# Tuning an antibody against a Lysobacter protein

The target is a carboxypeptidase regulatory-like domain-containing protein from Lysobacter: MSSKRLAATLAVMLFGAVSLAQAQSSSGSITGTAVAGDVVNIQGAVTGFHRELKIEKDGKYSVRAVPTGSYIVTVTHADGTQTESAIEVRVGSSARVK

The starting antibody Fv, with VH and VL each numbered sequentially: VH: QVQLQESGPGLVKPSETLSLTCTVSGGSISSDDYSWGWIRQPPGKGLEWIGSIFYNGIAIYNPSLKSRVTISVDTSKNQFSLKMNSMTAADTAVYYCARNDRSTPAGDRKRLTRHFGYWGQGTLVTVSS VL: QSALTQPPSVSGAPGQRVAISCTGSSANIGGGYLVHWYQQLPRTAPKLLIYGVNIRPSGVPDRFSGSQSGTSASLVITGLQPEDEADYFCQSYELNPITYVFGTGTKVTVL

Nothing here is measured in a lab; structures and outcomes alike are computed predictions.

## Step 1: VH Arg114Lys

VH Arg114, in CDR-H3, forms a salt bridge with target Glu84. With lysine, predicted affinity is about the same, so arginine stays. Lysine keeps the bridge, suggesting that either positive side chain serves.

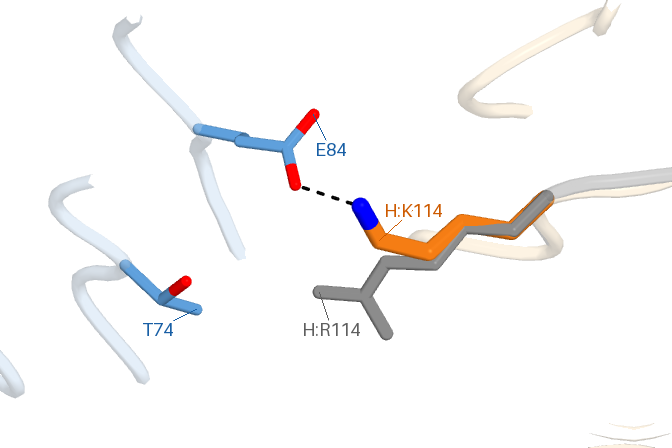
VH Arg114Lys beside target Thr74 and Glu84, with the old side chain gray, the new one orange and the target's residues blue. These views use one predicted model apiece and draw its polar contacts as dashes; only those that persist from model to model count as bonds in the text.

## Step 2: VL Leu95Asn/Ile98Ser

In CDR-L3, Leu95 rests against target Asn41, and Ile98 against target Gln43 and Ile72. The pair leaves predicted affinity essentially unchanged and is dropped. Asn95 hydrogen-bonds to Asn41, while Ser98 only grazes its neighbors, so a gain may offset a loss.

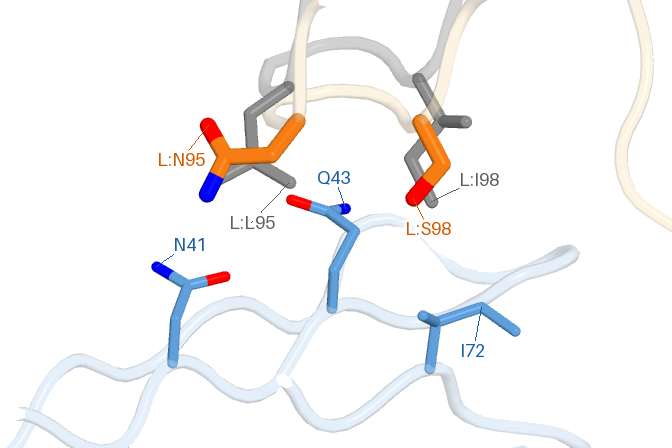
VL Leu95Asn/Ile98Ser with target Asn41, Gln43 and Ile72.

## Step 3: VL Ile98Phe

An aromatic ring replaces VL Ile98 against target Gln43 and Ile72. Binding is expected to be similar, and isoleucine remains. Phenylalanine keeps both contacts and reaches target Ala45, but the extra surface apparently adds little.

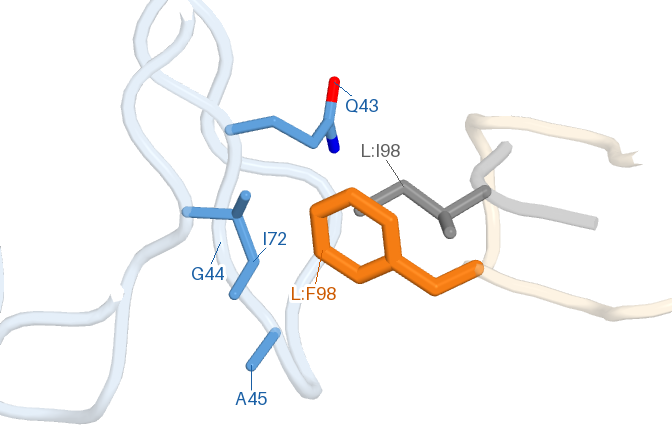
VL Ile98Phe with target Gln43, Gly44, Ala45 and Ile72.

## Step 4: VH Arg102Glu

VH Arg102, in CDR-H3, also forms a salt bridge with target Glu84. Predicted affinity decreases with glutamate, which is rejected. Two negative side chains now lie close together and probably repel.

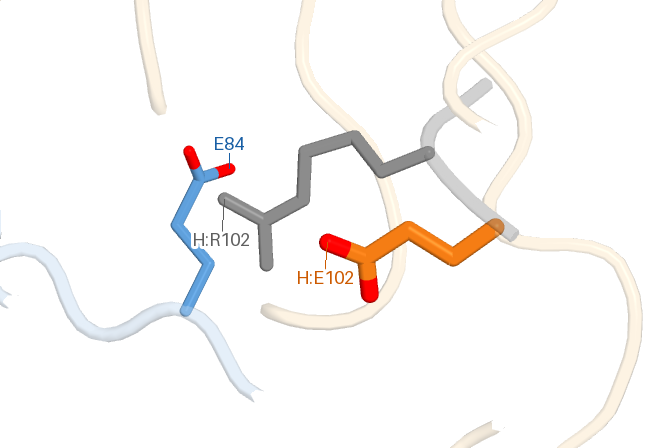
VH Arg102Glu with target Glu84.

## Step 5: VL Ile98Trp

The largest side chain replaces VL Ile98, which contacts target Gln43 and Ile72. This variant is expected to be a weaker binder and is discarded. Tryptophan retains only the Ile72 contact and the antibody shifts on the target, suggesting more bulk than the site can hold.

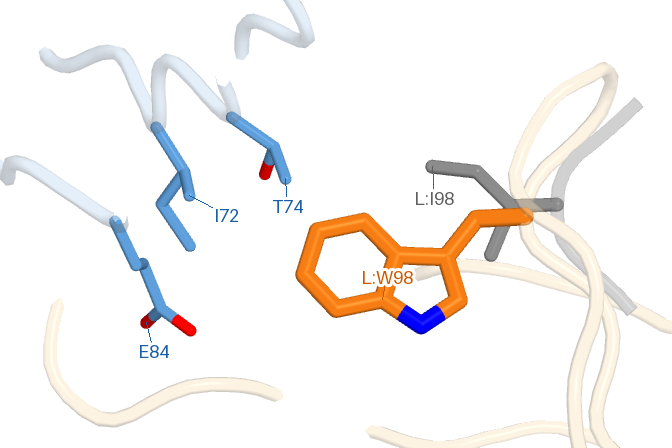
VL Ile98Trp with target Ile72, Thr74 and Glu84, the old binder laid onto the new pose.

## Step 6: VH Arg111Lys/VL Leu95His

VH Arg111, in CDR-H3, hydrogen-bonds to the backbone of target Gly80, while VL Leu95 touches target Asn41. Predicted affinity increases, making this the best design so far.

Lys111 lies against target Gln82. His95 hydrogen-bonds to Asn41 and contacts target Gln43 and Ile72, and neighboring VL Asn96 gains a hydrogen bond to Gln43. A polar ring plausibly suits this mixed surface, though neither substitution is tested alone.

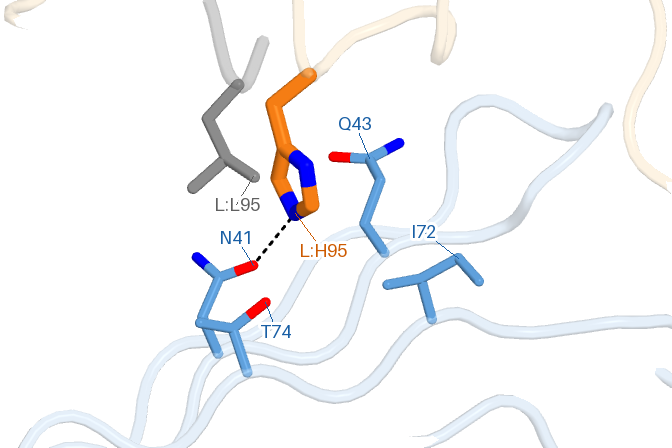
VL Leu95His with target Asn41, Gln43, Ile72 and Thr74.

## Step 7: VH Phe54Pro/Lys111Arg

VH Phe54, in CDR-H2, sits against target Ile72 and Ala86, and VH Lys111 against target Gln82. Predicted affinity decreases sharply, and the pair is rejected. The complex has no reliable modelled arrangement. Since the starting design tolerates Arg111, suspicion falls on proline, which removes the aromatic ring and constrains the backbone.

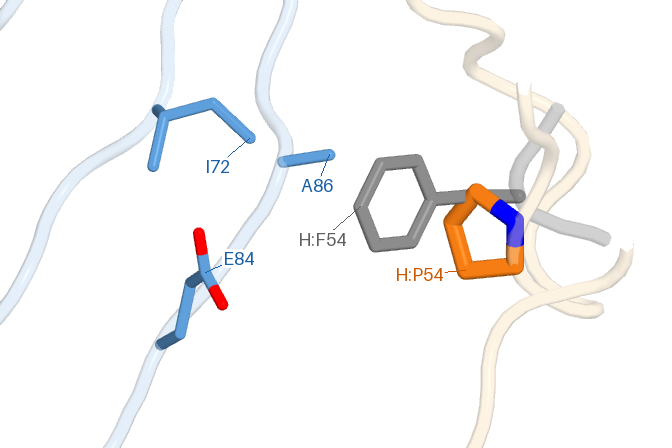
VH Phe54Pro with target Ile72, Glu84 and Ala86.

## Step 8: VL Tyr93Phe

VL Tyr93, in CDR-L3, just brushes target Glu84. Without its hydroxyl, the antibody is expected to be a weaker binder, so tyrosine stays. Phe93 makes no consistent target contact, and VL Asn96 loses its hold on target Gln43. The hydroxyl may help position the loop, though the direct contacts explain little.

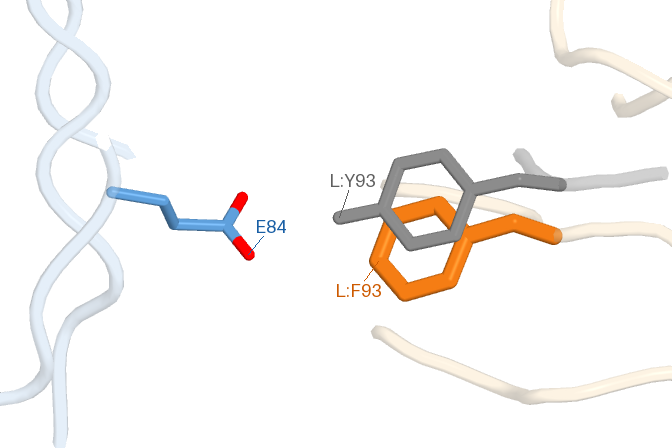
VL Tyr93Phe with target Glu84.

## Step 9: VH Phe54Leu/Arg102Lys

VH Phe54 covers target Ile72 and Ala86, and VH Arg102 pairs with target Glu84. Predicted affinity decreases, and both substitutions are dropped. Leu54 loses Ile72, Lys102 hardly reaches Glu84, and VH Asn56 loses its hydrogen bond to the Ala86 backbone. Either substitution could be responsible.

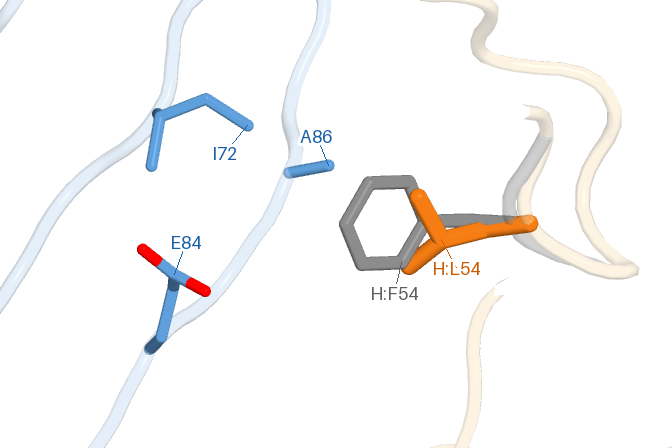
VH Phe54Leu with target Ile72, Glu84 and Ala86.

## Step 10: VL Asn96Ser

VL Asn96 both hydrogen-bonds to and rests against target Gln43. Serine makes no clear difference to predicted affinity and is not adopted. It preserves the hydrogen bond, so the extra packing seems dispensable.

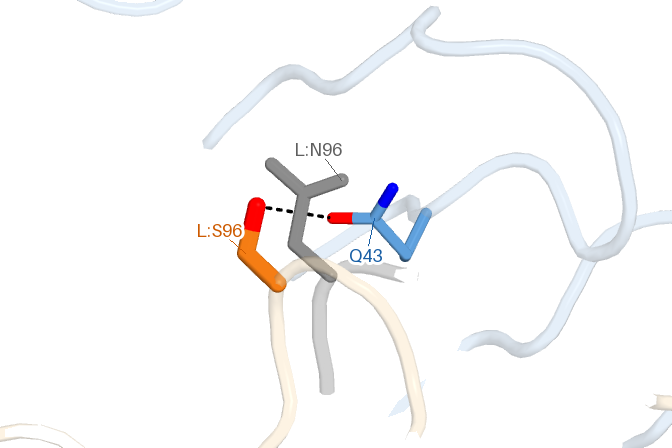
VL Asn96Ser with target Gln43.

## Step 11: VH Phe54Ala

Alanine alone replaces the VH Phe54 ring that lies against target Ile72 and Ala86. The result is expected to be a much weaker binder, so phenylalanine stays. Ala54 scarcely reaches Ala86 and loses Ile72. This isolates the position and suggests that covering the hydrophobic patch is central to the interface.

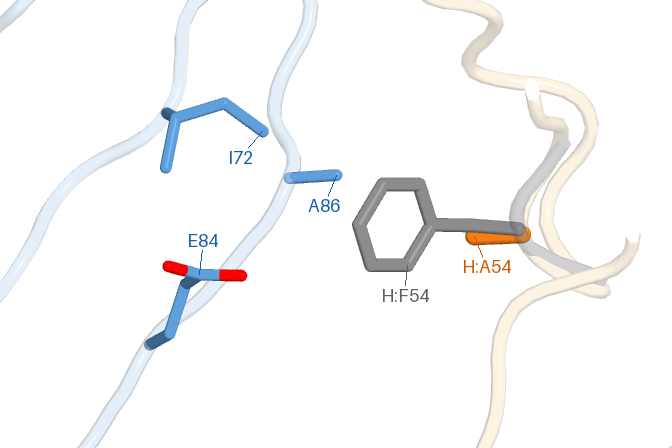
VH Phe54Ala with target Ile72, Glu84 and Ala86.

## Step 12: VH Ile58Val

VH Ile58, in CDR-H2, lies along target Ala86, Ile87 and Glu88. With valine, the antibody is expected to be a stronger binder and becomes the best design so far. Val58 keeps only Ala86 and Ile87, while VL Ile98 gains a backbone-to-backbone hydrogen bond with target Ala45. The smaller side chain may let the antibody settle more snugly.

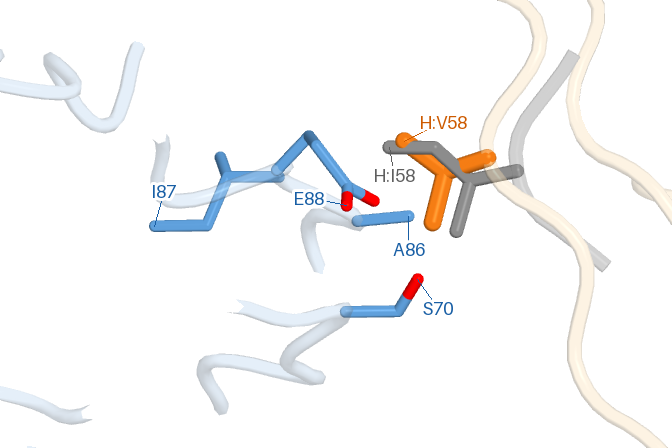
VH Ile58Val with target Ser70, Ala86, Ile87 and Glu88.

## Step 13: VL Asn96Ile/Ile98Leu

VL Asn96 hydrogen-bonds to target Gln43. VL Ile98 contacts target Gln43, Ala45 and Ile72, with a backbone bond to Ala45. Predicted affinity holds about level, and the pair is not kept. Ile96 touches target His50 instead, and Leu98 retains the packing, but both hydrogen bonds disappear. Neither appears essential.

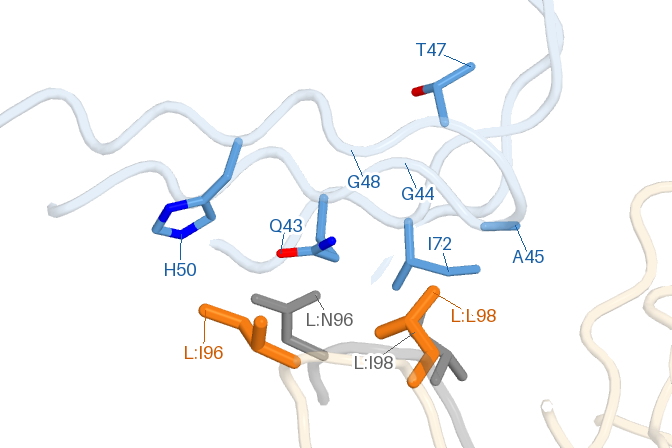
VL Asn96Ile/Ile98Leu with target Gln43, Gly44, Ala45, Thr47, Gly48, His50 and Ile72.

## Step 14: VH Arg102Ile

A hydrophobic side chain replaces VH Arg102, the salt-bridge partner of target Glu84. Predicted affinity increases, giving a new best design so far.

Ile102 rests against Glu84, and CDR-H3 contacts rearrange: VH Lys110 gains a backbone-to-backbone hydrogen bond with target Gln82, while VH Thr104 loses target Thr81 and Gln82. With VH Arg114 available to pair with the charge, packing may be worth more than a second bridge. The result also suggests that step 4 suffers from repulsion more than from losing arginine.

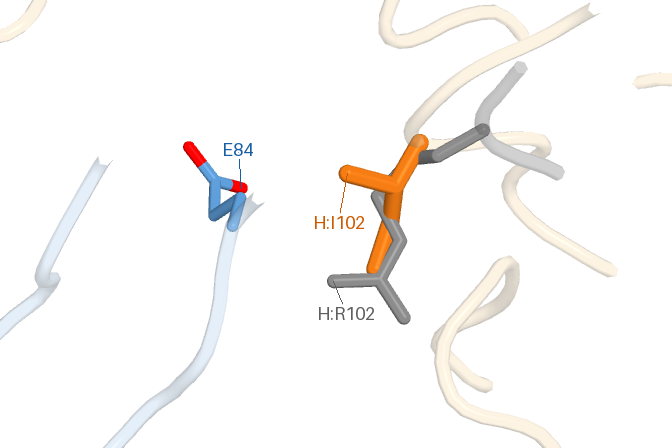
VH Arg102Ile with target Glu84.

## Step 15: VH Ser103Arg/Arg109Ile

In CDR-H3, Ser103 lightly touches target Gln82. Arg109 contacts target Asp79 and Gly80 and hydrogen-bonds to the Asp79 backbone. The pair is expected to make a stronger binder and is carried forward.

Arg103 is long enough to hydrogen-bond to the Gln82 backbone. Ile109 gives up the old hydrogen bond but spreads across Asp79, Gly80 and target Thr81. Both could help, and their contributions cannot be separated.

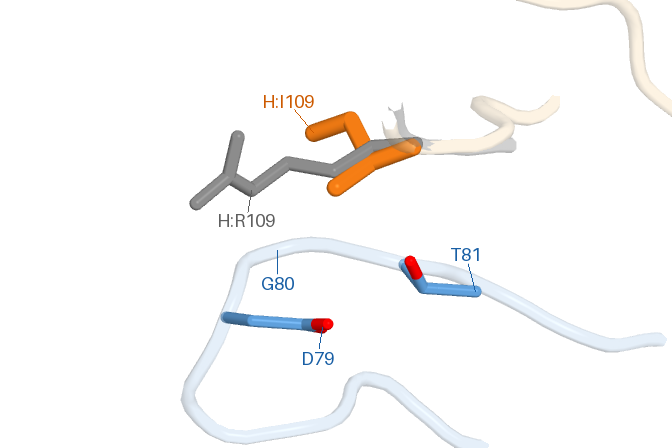
VH Arg109Ile with target Asp79, Gly80 and Thr81.

## Step 16: VH Ile109Val

VH Ile109 lies across target Asp79, Gly80 and Thr81. Shortening it to valine leaves predicted affinity much the same, so isoleucine remains. Valine reaches the same residues, suggesting that either branched side chain fits.

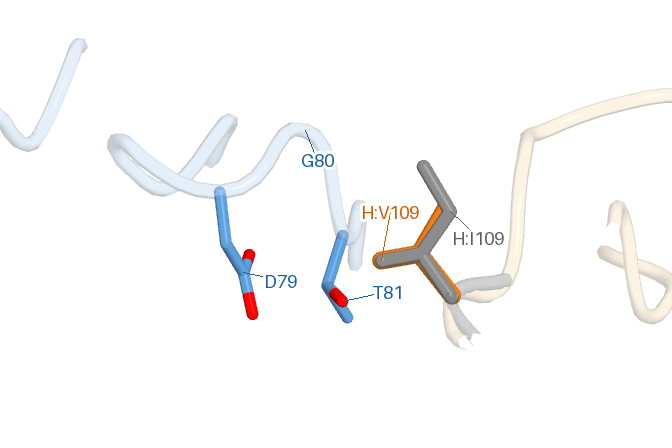
VH Ile109Val with target Asp79, Gly80 and Thr81.

## Step 17: VH Tyr55Gln/VL Ile98Val

VH Tyr55, in CDR-H2, grazes target Lys98. VL Ile98 contacts target Ala45 and Ile72 and bonds to the Ala45 backbone. Binding is expected to be comparable, and neither substitution is retained. Gln55 has no lasting target contact, while Val98 preserves isoleucine's interactions, so little seems to be lost.

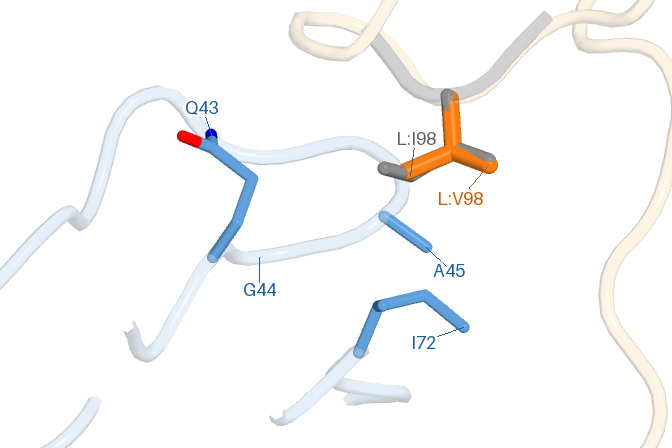
VL Ile98Val with target Gln43, Gly44, Ala45 and Ile72.

## What the target wants from a binder

The best design overall comes from step 15 and carries VH Ile58Val/Arg102Ile/Ser103Arg/Arg109Ile/Arg111Lys and VL Leu95His. It is expected to be a much stronger binder than the starting antibody.

Its sequence is: VH: QVQLQESGPGLVKPSETLSLTCTVSGGSISSDDYSWGWIRQPPGKGLEWIGSIFYNGVAIYNPSLKSRVTISVDTSKNQFSLKMNSMTAADTAVYYCARNDIRTPAGDIKKLTRHFGYWGQGTLVTVSS VL: QSALTQPPSVSGAPGQRVAISCTGSSANIGGGYLVHWYQQLPRTAPKLLIYGVNIRPSGVPDRFSGSQSGTSASLVITGLQPEDEADYFCQSYEHNPITYVFGTGTKVTVL

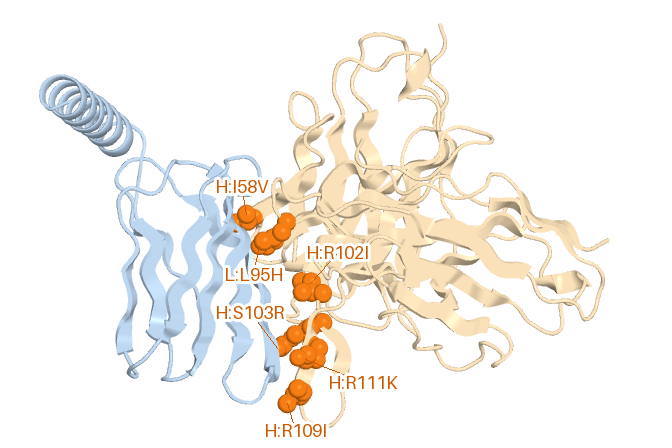
The whole final complex, with the target pale blue, the binder pale orange and side chains that differ from the start as orange spheres.

The predictions favor a large hydrophobic ring at VH 54 over target Ile72 and Ala86, with compact valine at VH 58 beside it. Around target Glu84, they favor a positive side chain at VH 114 and isoleucine at VH 102. Along target Asp79 to Gln82, the favored combination is arginine at VH 103 and a branched hydrophobic residue at VH 109.

In VL, the predictions favor tyrosine at 93 and, as part of a pair with VH Lys111, histidine at 95 against target Asn41, Gln43 and Ile72. VL 96 and 98 are more permissive. The changes to avoid are shrinking VH Phe54, placing a negative charge at VH 102, removing the VL Tyr93 hydroxyl and crowding VL 98 with tryptophan.